The surface this binder covers is a broad one, running from a set of strands with exposed aromatic side chains, across neighboring loops and a short methionine-bearing turn, to one face of a helix. It belongs to an Activator of Hsp90 ATPase homologue 1/2-like C-terminal domain-containing protein from Bacteroidota. Every structure and binding outcome here comes from computation, not experiment.

The target sequence: MSRKLTAKTSIPVKASIDNVWKALTDPAIIKQYLFGTDTKAEWKKGGSITYTGEWEGKSYEDKGTVVEIIPGKLLHTTFYSPMSGLPDLPENYANVIYEITPEKEVTLLTISQDNLSDEESRQRAVSNWDRVLQSFRETVEKL

The starting binder, a 74-residue miniprotein: SRLTPEERERFERELPELEAYFAAARRAMDAYERGEPIDPDDRAASGFDGQGSMPFVVARFHLYQELKELLRRN

The binder's first and third helices surround the target's Trp55, with the third also reaching the target's Phe35, Tyr60 and the helix carrying Asn128. Several other binder side chains gather around the target's Met83. Each mutant is built on, and compared with, the best design so far, called the reference.

## Mutant 1: P55A

Should P55A be adopted, the target is predicted to be held about as tightly as before. The binder's Pro55, early in the third helix, rests against the target's Leu34, Thr37 and Tyr60. Alanine reaches only Leu34, so the ring's other contacts seem dispensable here. The starting design remains the reference.

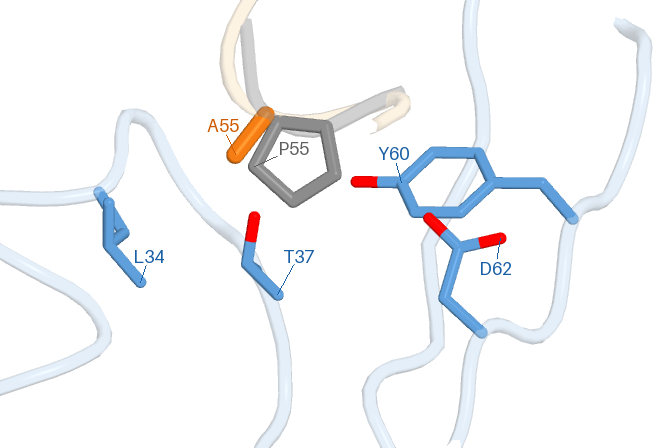
P55A beside the target's Leu34, Thr37 and Tyr60, with the old side chain in gray, the new one in orange and target residues in blue. Dashes in these pictures mark polar contacts in a single prediction; the description keeps to bonds found in a majority of the models.

## Mutant 2: F61I

With F61I, the binder is expected to grip the target less well. Both side chains touch the target's Trp55 from the third helix, but branched isoleucine probably fits the flat indole less well than an aromatic ring does. The binder's Val58 also loses contact with that tryptophan. Phe61 stays.

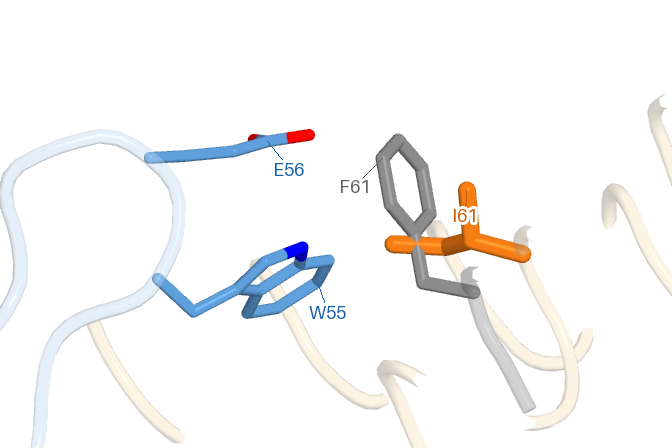
F61I with the target's Trp55 and Glu56.

## Mutant 3: R60E

Carrying R60E, the modelled complex appears as stable as the reference. The binder's Arg60, on the third helix, lies against the target's Arg131, putting like charges together. Glutamate removes that pairing but only grazes the target's Asn128, so lost packing may cancel any electrostatic relief. The mutation is not kept.

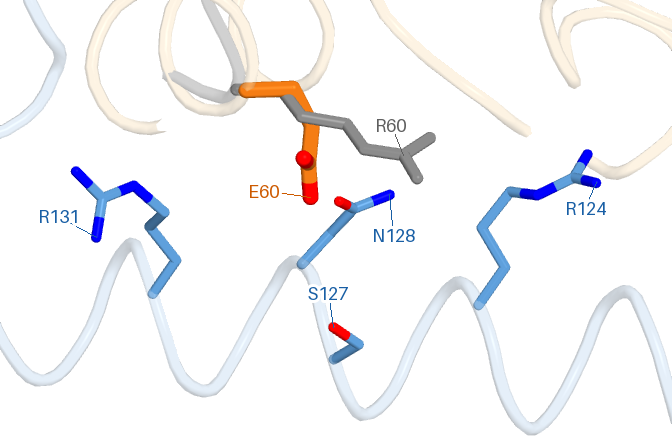
R60E near the target's Asn128 and Arg131.

## Mutant 4: Q51P and F61Y

Following Q51P and F61Y, the complex is computed to be about equally stable. In the loop before the third helix, the binder's Gln51 hydrogen-bonds to the target's Asn92 and Gln113 and touches Leu116. Proline trades these for a backbone hydrogen bond with the target's Ser81 and contact with Ala94. The binder's Tyr61 keeps an aromatic ring on the target's Trp55. The pair is tolerated, but the reference stands.

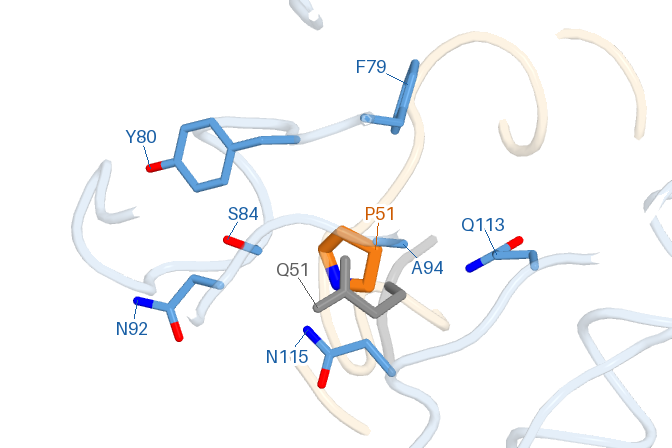
Q51P among the target's Phe79, Asn92, Ala94 and Gln113.

## Mutant 5: A59R

With A59R, the overall complex seems just as tightly bound in the prediction. Arginine at this third-helix position touches the target's Phe35, as alanine does, and finds no new partner. Elsewhere the binder's Asp49 gains a salt bridge to the target's Arg124, while some first-helix packing slips away. Ala59 stays.

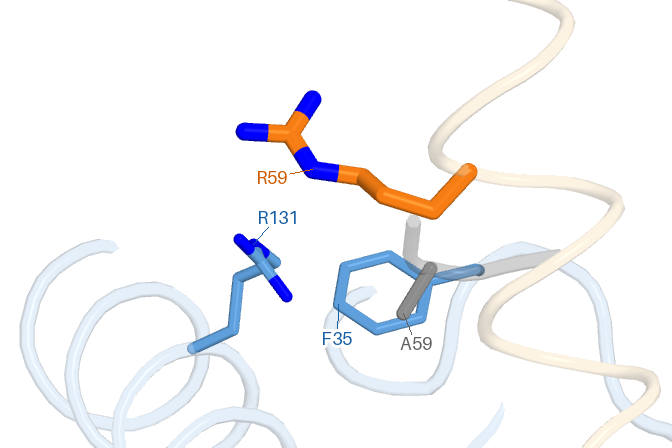
A59R with the target's Phe35 and Arg131.

## Mutant 6: M54Y and F56Q

The binder receives M54Y and F56Q, both early in the third helix, and predicted binding declines. Tyr54 gives up methionine's contact with the target's Met83, though it reaches Glu54 and hydrogen-bonds to the backbone of Trp55. The binder's Phe56 lies across the target's Asn128, Trp129 and Val132, whereas glutamine touches only Asn128. Lost hydrophobic packing is a plausible cause, but either mutation could be responsible. Neither is kept.

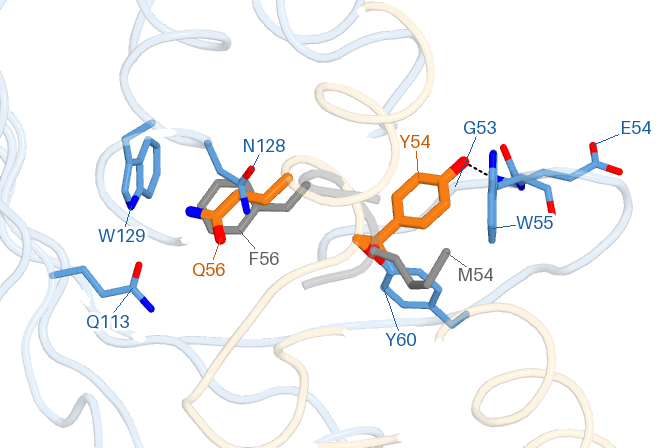
M54Y and F56Q with the target's Glu54, Trp55, Tyr60, Asn128 and Trp129.

## Mutant 7: E33N

Should E33N be adopted, the target is expected to be held more tightly. The binder's Glu33, on the first helix, merely leans on the target's Lys58. Asparagine keeps that contact and adds a hydrogen bond to the backbone of the target's Ser59, suggesting that a short amide suits this strand better than a longer acid. The binder's Met29 also reaches the target's Tyr60, although Met54 loses its backbone bond to the target's Asp62. This mutant becomes the reference.

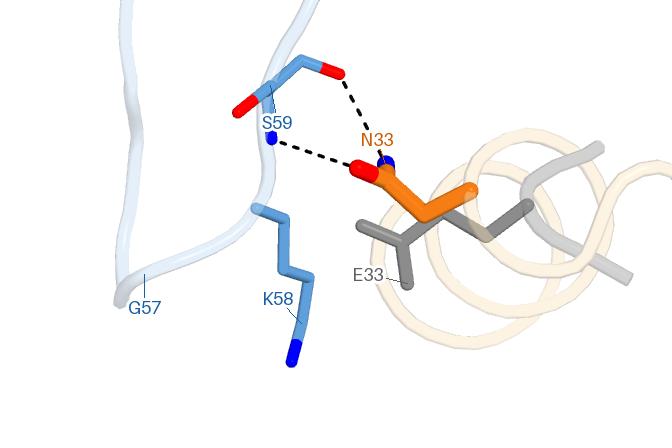
E33N beside the target's Lys58 and Ser59.

## Mutant 8: R26S and F56L

With R26S and F56L, the modelled binder grips the target less well. Serine on the first helix hydrogen-bonds to the target's Lys58 but forfeits arginine's salt bridge to the target's Glu56. The binder's Leu56 still meets the target's Asn128 and Trp129, yet falls short of Val132. Either loss could matter, and both mutations are dropped.

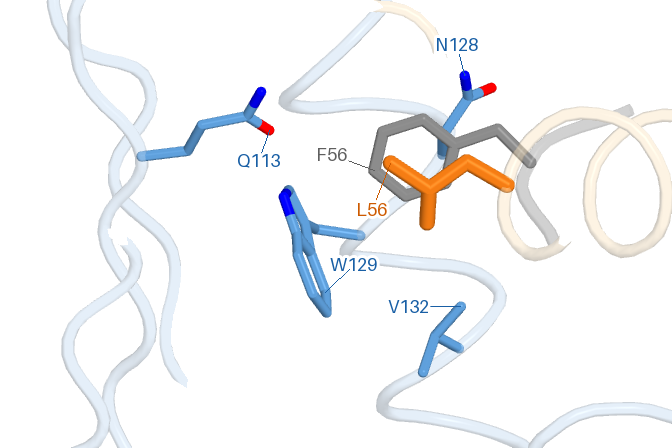
F56L with the target's Asn128, Trp129 and Val132.

## Mutant 9: Q51G

Carrying Q51G, the predicted complex appears more stable than the reference. Glycine sheds the hydrogen bond to the target's Asn92 and the packing on Ala94, Asn115 and Leu116, retaining only the backbone bond to Gln113. Farther off, the binder's Asn33 gains a hydrogen bond to the target's Ser59. The local contacts do not explain the gain, though glycine may let the loop settle with less strain. Q51G joins E33N in the reference.

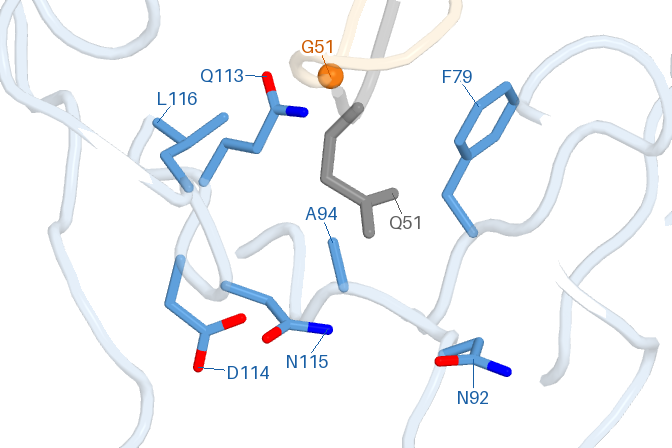
Q51G near the target's Asn92, Ala94, Gln113 and Leu116.

## Mutant 10: S46A and R60E

Following S46A and R60E, the complex is predicted to be about equally stable. Position 46, on the binder's second helix, has no lasting target contact as serine or alanine. This time Glu60 does form a salt bridge with the target's Arg131, yet brings no evident benefit, perhaps because water competes for the charges. The reference is unchanged.

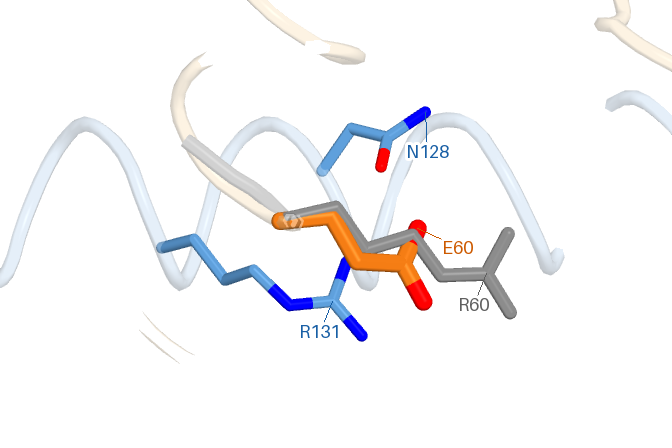
R60E with the target's Asn128 and Arg131.

## Mutant 11: I38F

With I38F, the modelled complex seems far more loosely bound. The binder's Ile38 sits in the loop after the first helix and touches the target's Met83, as does phenylalanine. The binder's Asn33 loses packing on the target's Lys58, and Arg43 on the target's Ser84. The larger ring may crowd its neighbors, though these shifts hardly explain so large a drop. Ile38 stays.

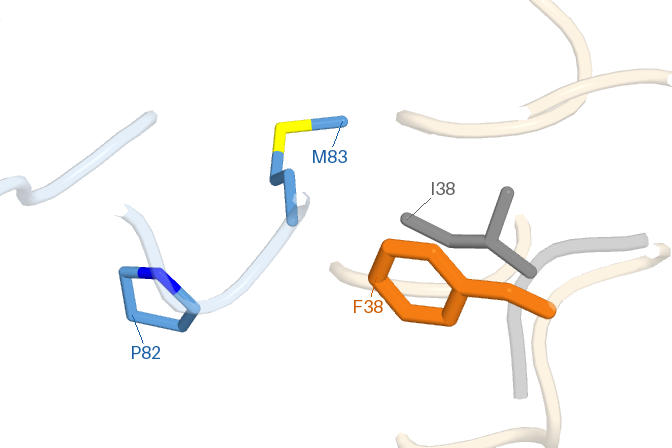
I38F beside the target's Pro82 and Met83.

## Mutant 12: F56Y

A single change is made to the binder, F56Y, and the computed outcome is a decline in binding. Tyrosine keeps the target's Asn128 but loses Trp129 and Val132, and the binder's Gly51 loses its backbone bond to the target's Gln113. The added hydroxyl apparently keeps the ring from seating on this hydrophobic patch. Phe56 stays.

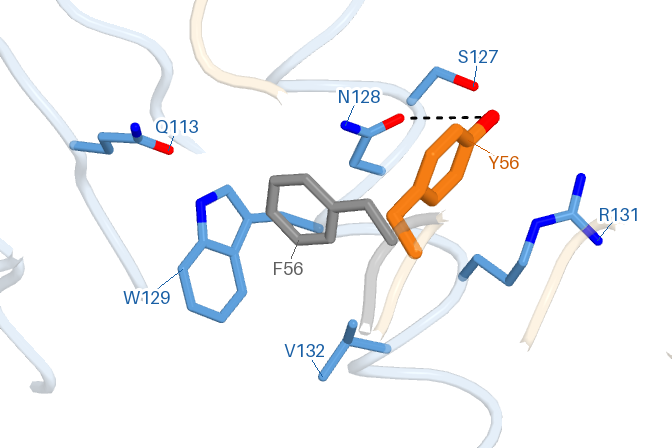
F56Y with the target's Gln113, Asn128, Trp129 and Val132.

## Mutant 13: M54F

Should M54F be adopted, the target is predicted to be held more weakly. Phenylalanine retains methionine's contacts with the target's Trp55 and Tyr60 and adds Glu54, but the binder's Met29 loses the target's Ser59 and Tyr60. A flexible chain may share this space better than a rigid ring, which would also fit the earlier tyrosine mutant. Met54 stays.

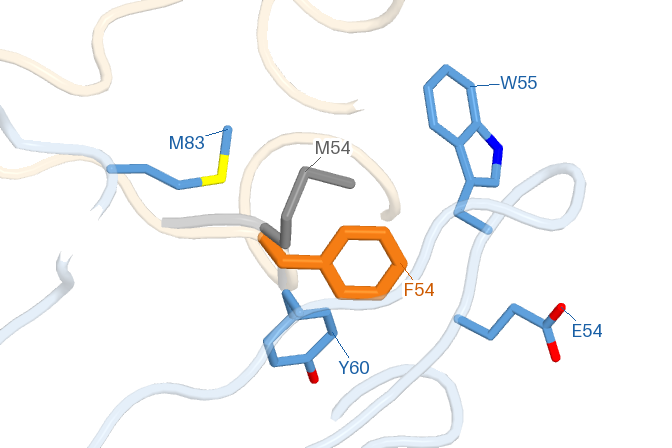
M54F among the target's Glu54, Trp55, Tyr60 and Met83.

## Mutant 14: F48L and V58L

With F48L and V58L, the binder is computed to grip the target better. Leu48, in the loop before the third helix, preserves contact with the target's Met83. On that helix, Leu58 keeps valine's hold on the target's Phe35 and Trp55 and extends to Tyr60. The binder's Ala25 and Met29 also regain the target's Trp55. Fuller packing among these aromatics is a likely explanation, though the two mutations cannot be separated. Both enter the reference.

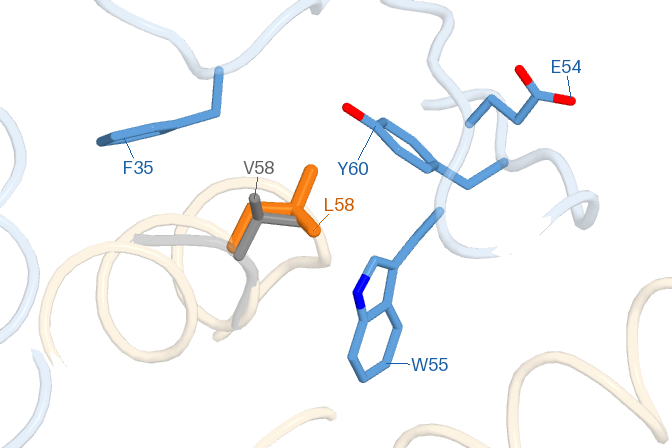
V58L among the target's Phe35, Trp55 and Tyr60.

## Mutant 15: A25V and L58V

Carrying A25V and L58V, the modelled complex appears less stable than the reference. Val25, on the first helix, touches the target's Trp55 just as alanine does, while returning to Val58 gives up the target's Tyr60. That fits a preference for leucine at 58, but extra bulk at 25 could also be the cause. Neither mutation is kept.

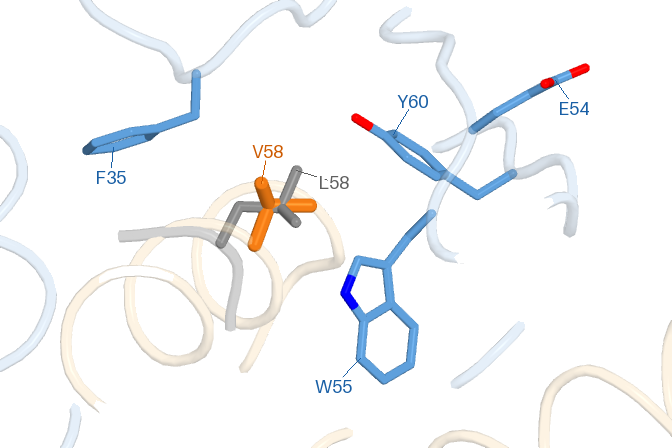
L58V with the target's Phe35, Trp55 and Tyr60.

## Mutant 16: A28F and R43Y

Following A28F and R43Y, the complex is expected to be less stable. Phe28, on the first helix, presses on the target's Met83, which alanine only brushes. Tyr43, on the second helix, hydrogen-bonds to the backbone of the target's Met83 and Ser84 but loses arginine's contact with Gly85. Meanwhile the binder's Ile38 loses Met83, and Met29 loses the target's Trp55 and Ser59. The new rings may displace useful packing, and the pair is dropped.

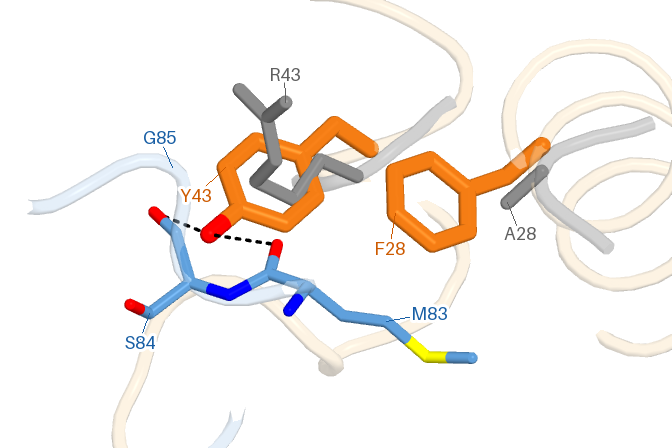
A28F and R43Y around the target's Met83, Ser84 and Gly85.

## Mutant 17: F22I and F56I

With F22I and F56I, the predicted complex seems far more loosely bound. Ile22, on the first helix, still touches the target's Trp55, but without an aromatic face. Ile56 reaches only the target's Asn128, leaving Trp129 and Val132 behind. That echoes other substitutions at 56, though either mutation may contribute to the large drop. Both phenylalanines stay.

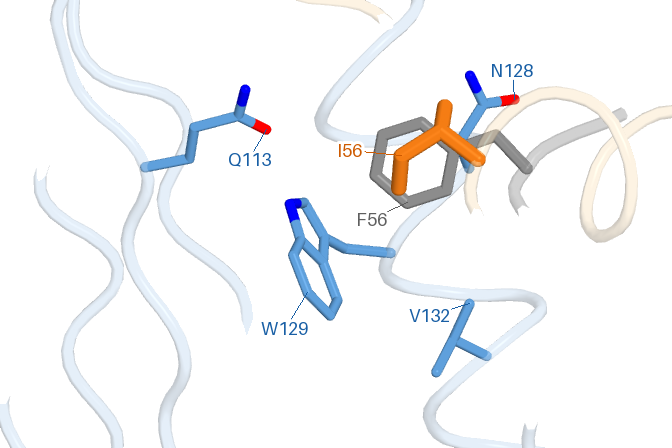
F56I with the target's Asn128, Trp129 and Val132.

## Mutant 18: L48Y and F56Y

The binder receives L48Y and F56Y, and predicted binding declines sharply. Tyr48 touches the target's Met83, as leucine does. Tyr56 now hydrogen-bonds to the target's Gln113 and Trp129 and packs against Asn128 and Trp129, but again misses Val132. The new bonds evidently do not compensate, and a ring at 48 may add to the cost. The reference stands.

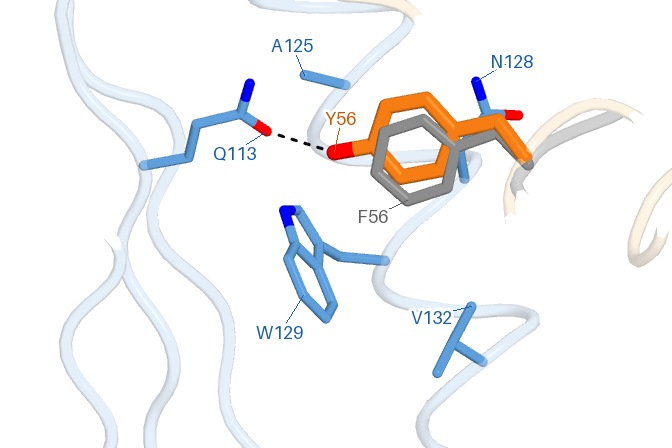
F56Y with the target's Gln113, Asn128, Trp129 and Val132.

## The resulting design

The best design is mutant 14, which carries E33N, F48L, Q51G and V58L. It is predicted to bind far better than the starting design, with a confidently modelled interface.

Its sequence: SRLTPEERERFERELPELEAYFAAARRAMDAYNRGEPIDPDDRAASGLDGGGSMPFVLARFHLYQELKELLRRN

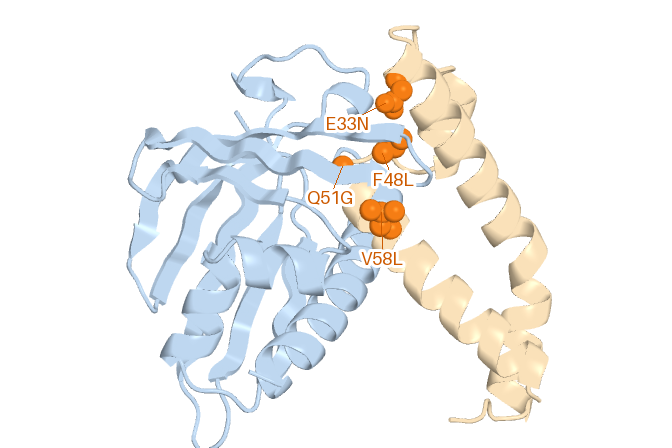
The whole final complex, with the target in pale blue, the binder in pale orange and side chains that differ from the start as orange spheres.

## What this target wants

The predictions favor close hydrophobic packing around the target's Trp55, Tyr60 and Phe35. On the binder, that means an aromatic ring at 61, flexible methionine at 54 and probably leucine at 58, backed by Phe22, Ala25 and Met29. They also favor phenylalanine at 56, the only side chain tried there that reaches the target's Val132 as well as Asn128 and Trp129.

Among the polar and loop positions, the models prefer asparagine at 33, which bonds to the target's Ser59, and glycine at 51, whose backbone bonds to the target's Gln113. The best design also retains salt bridges from its Arg26 and Asp30 to the target's Glu56 and Lys58.

Around the target's Met83, the predictions favor medium-sized aliphatic side chains: isoleucine at 38 and, less certainly, leucine at 48. They argue against adding aromatic bulk there or at 54, and against a hydroxyl on the ring at 56. Arginine at 59 or glutamate at 60 brings no predicted gain, suggesting that fit matters more here than extra charge pairing.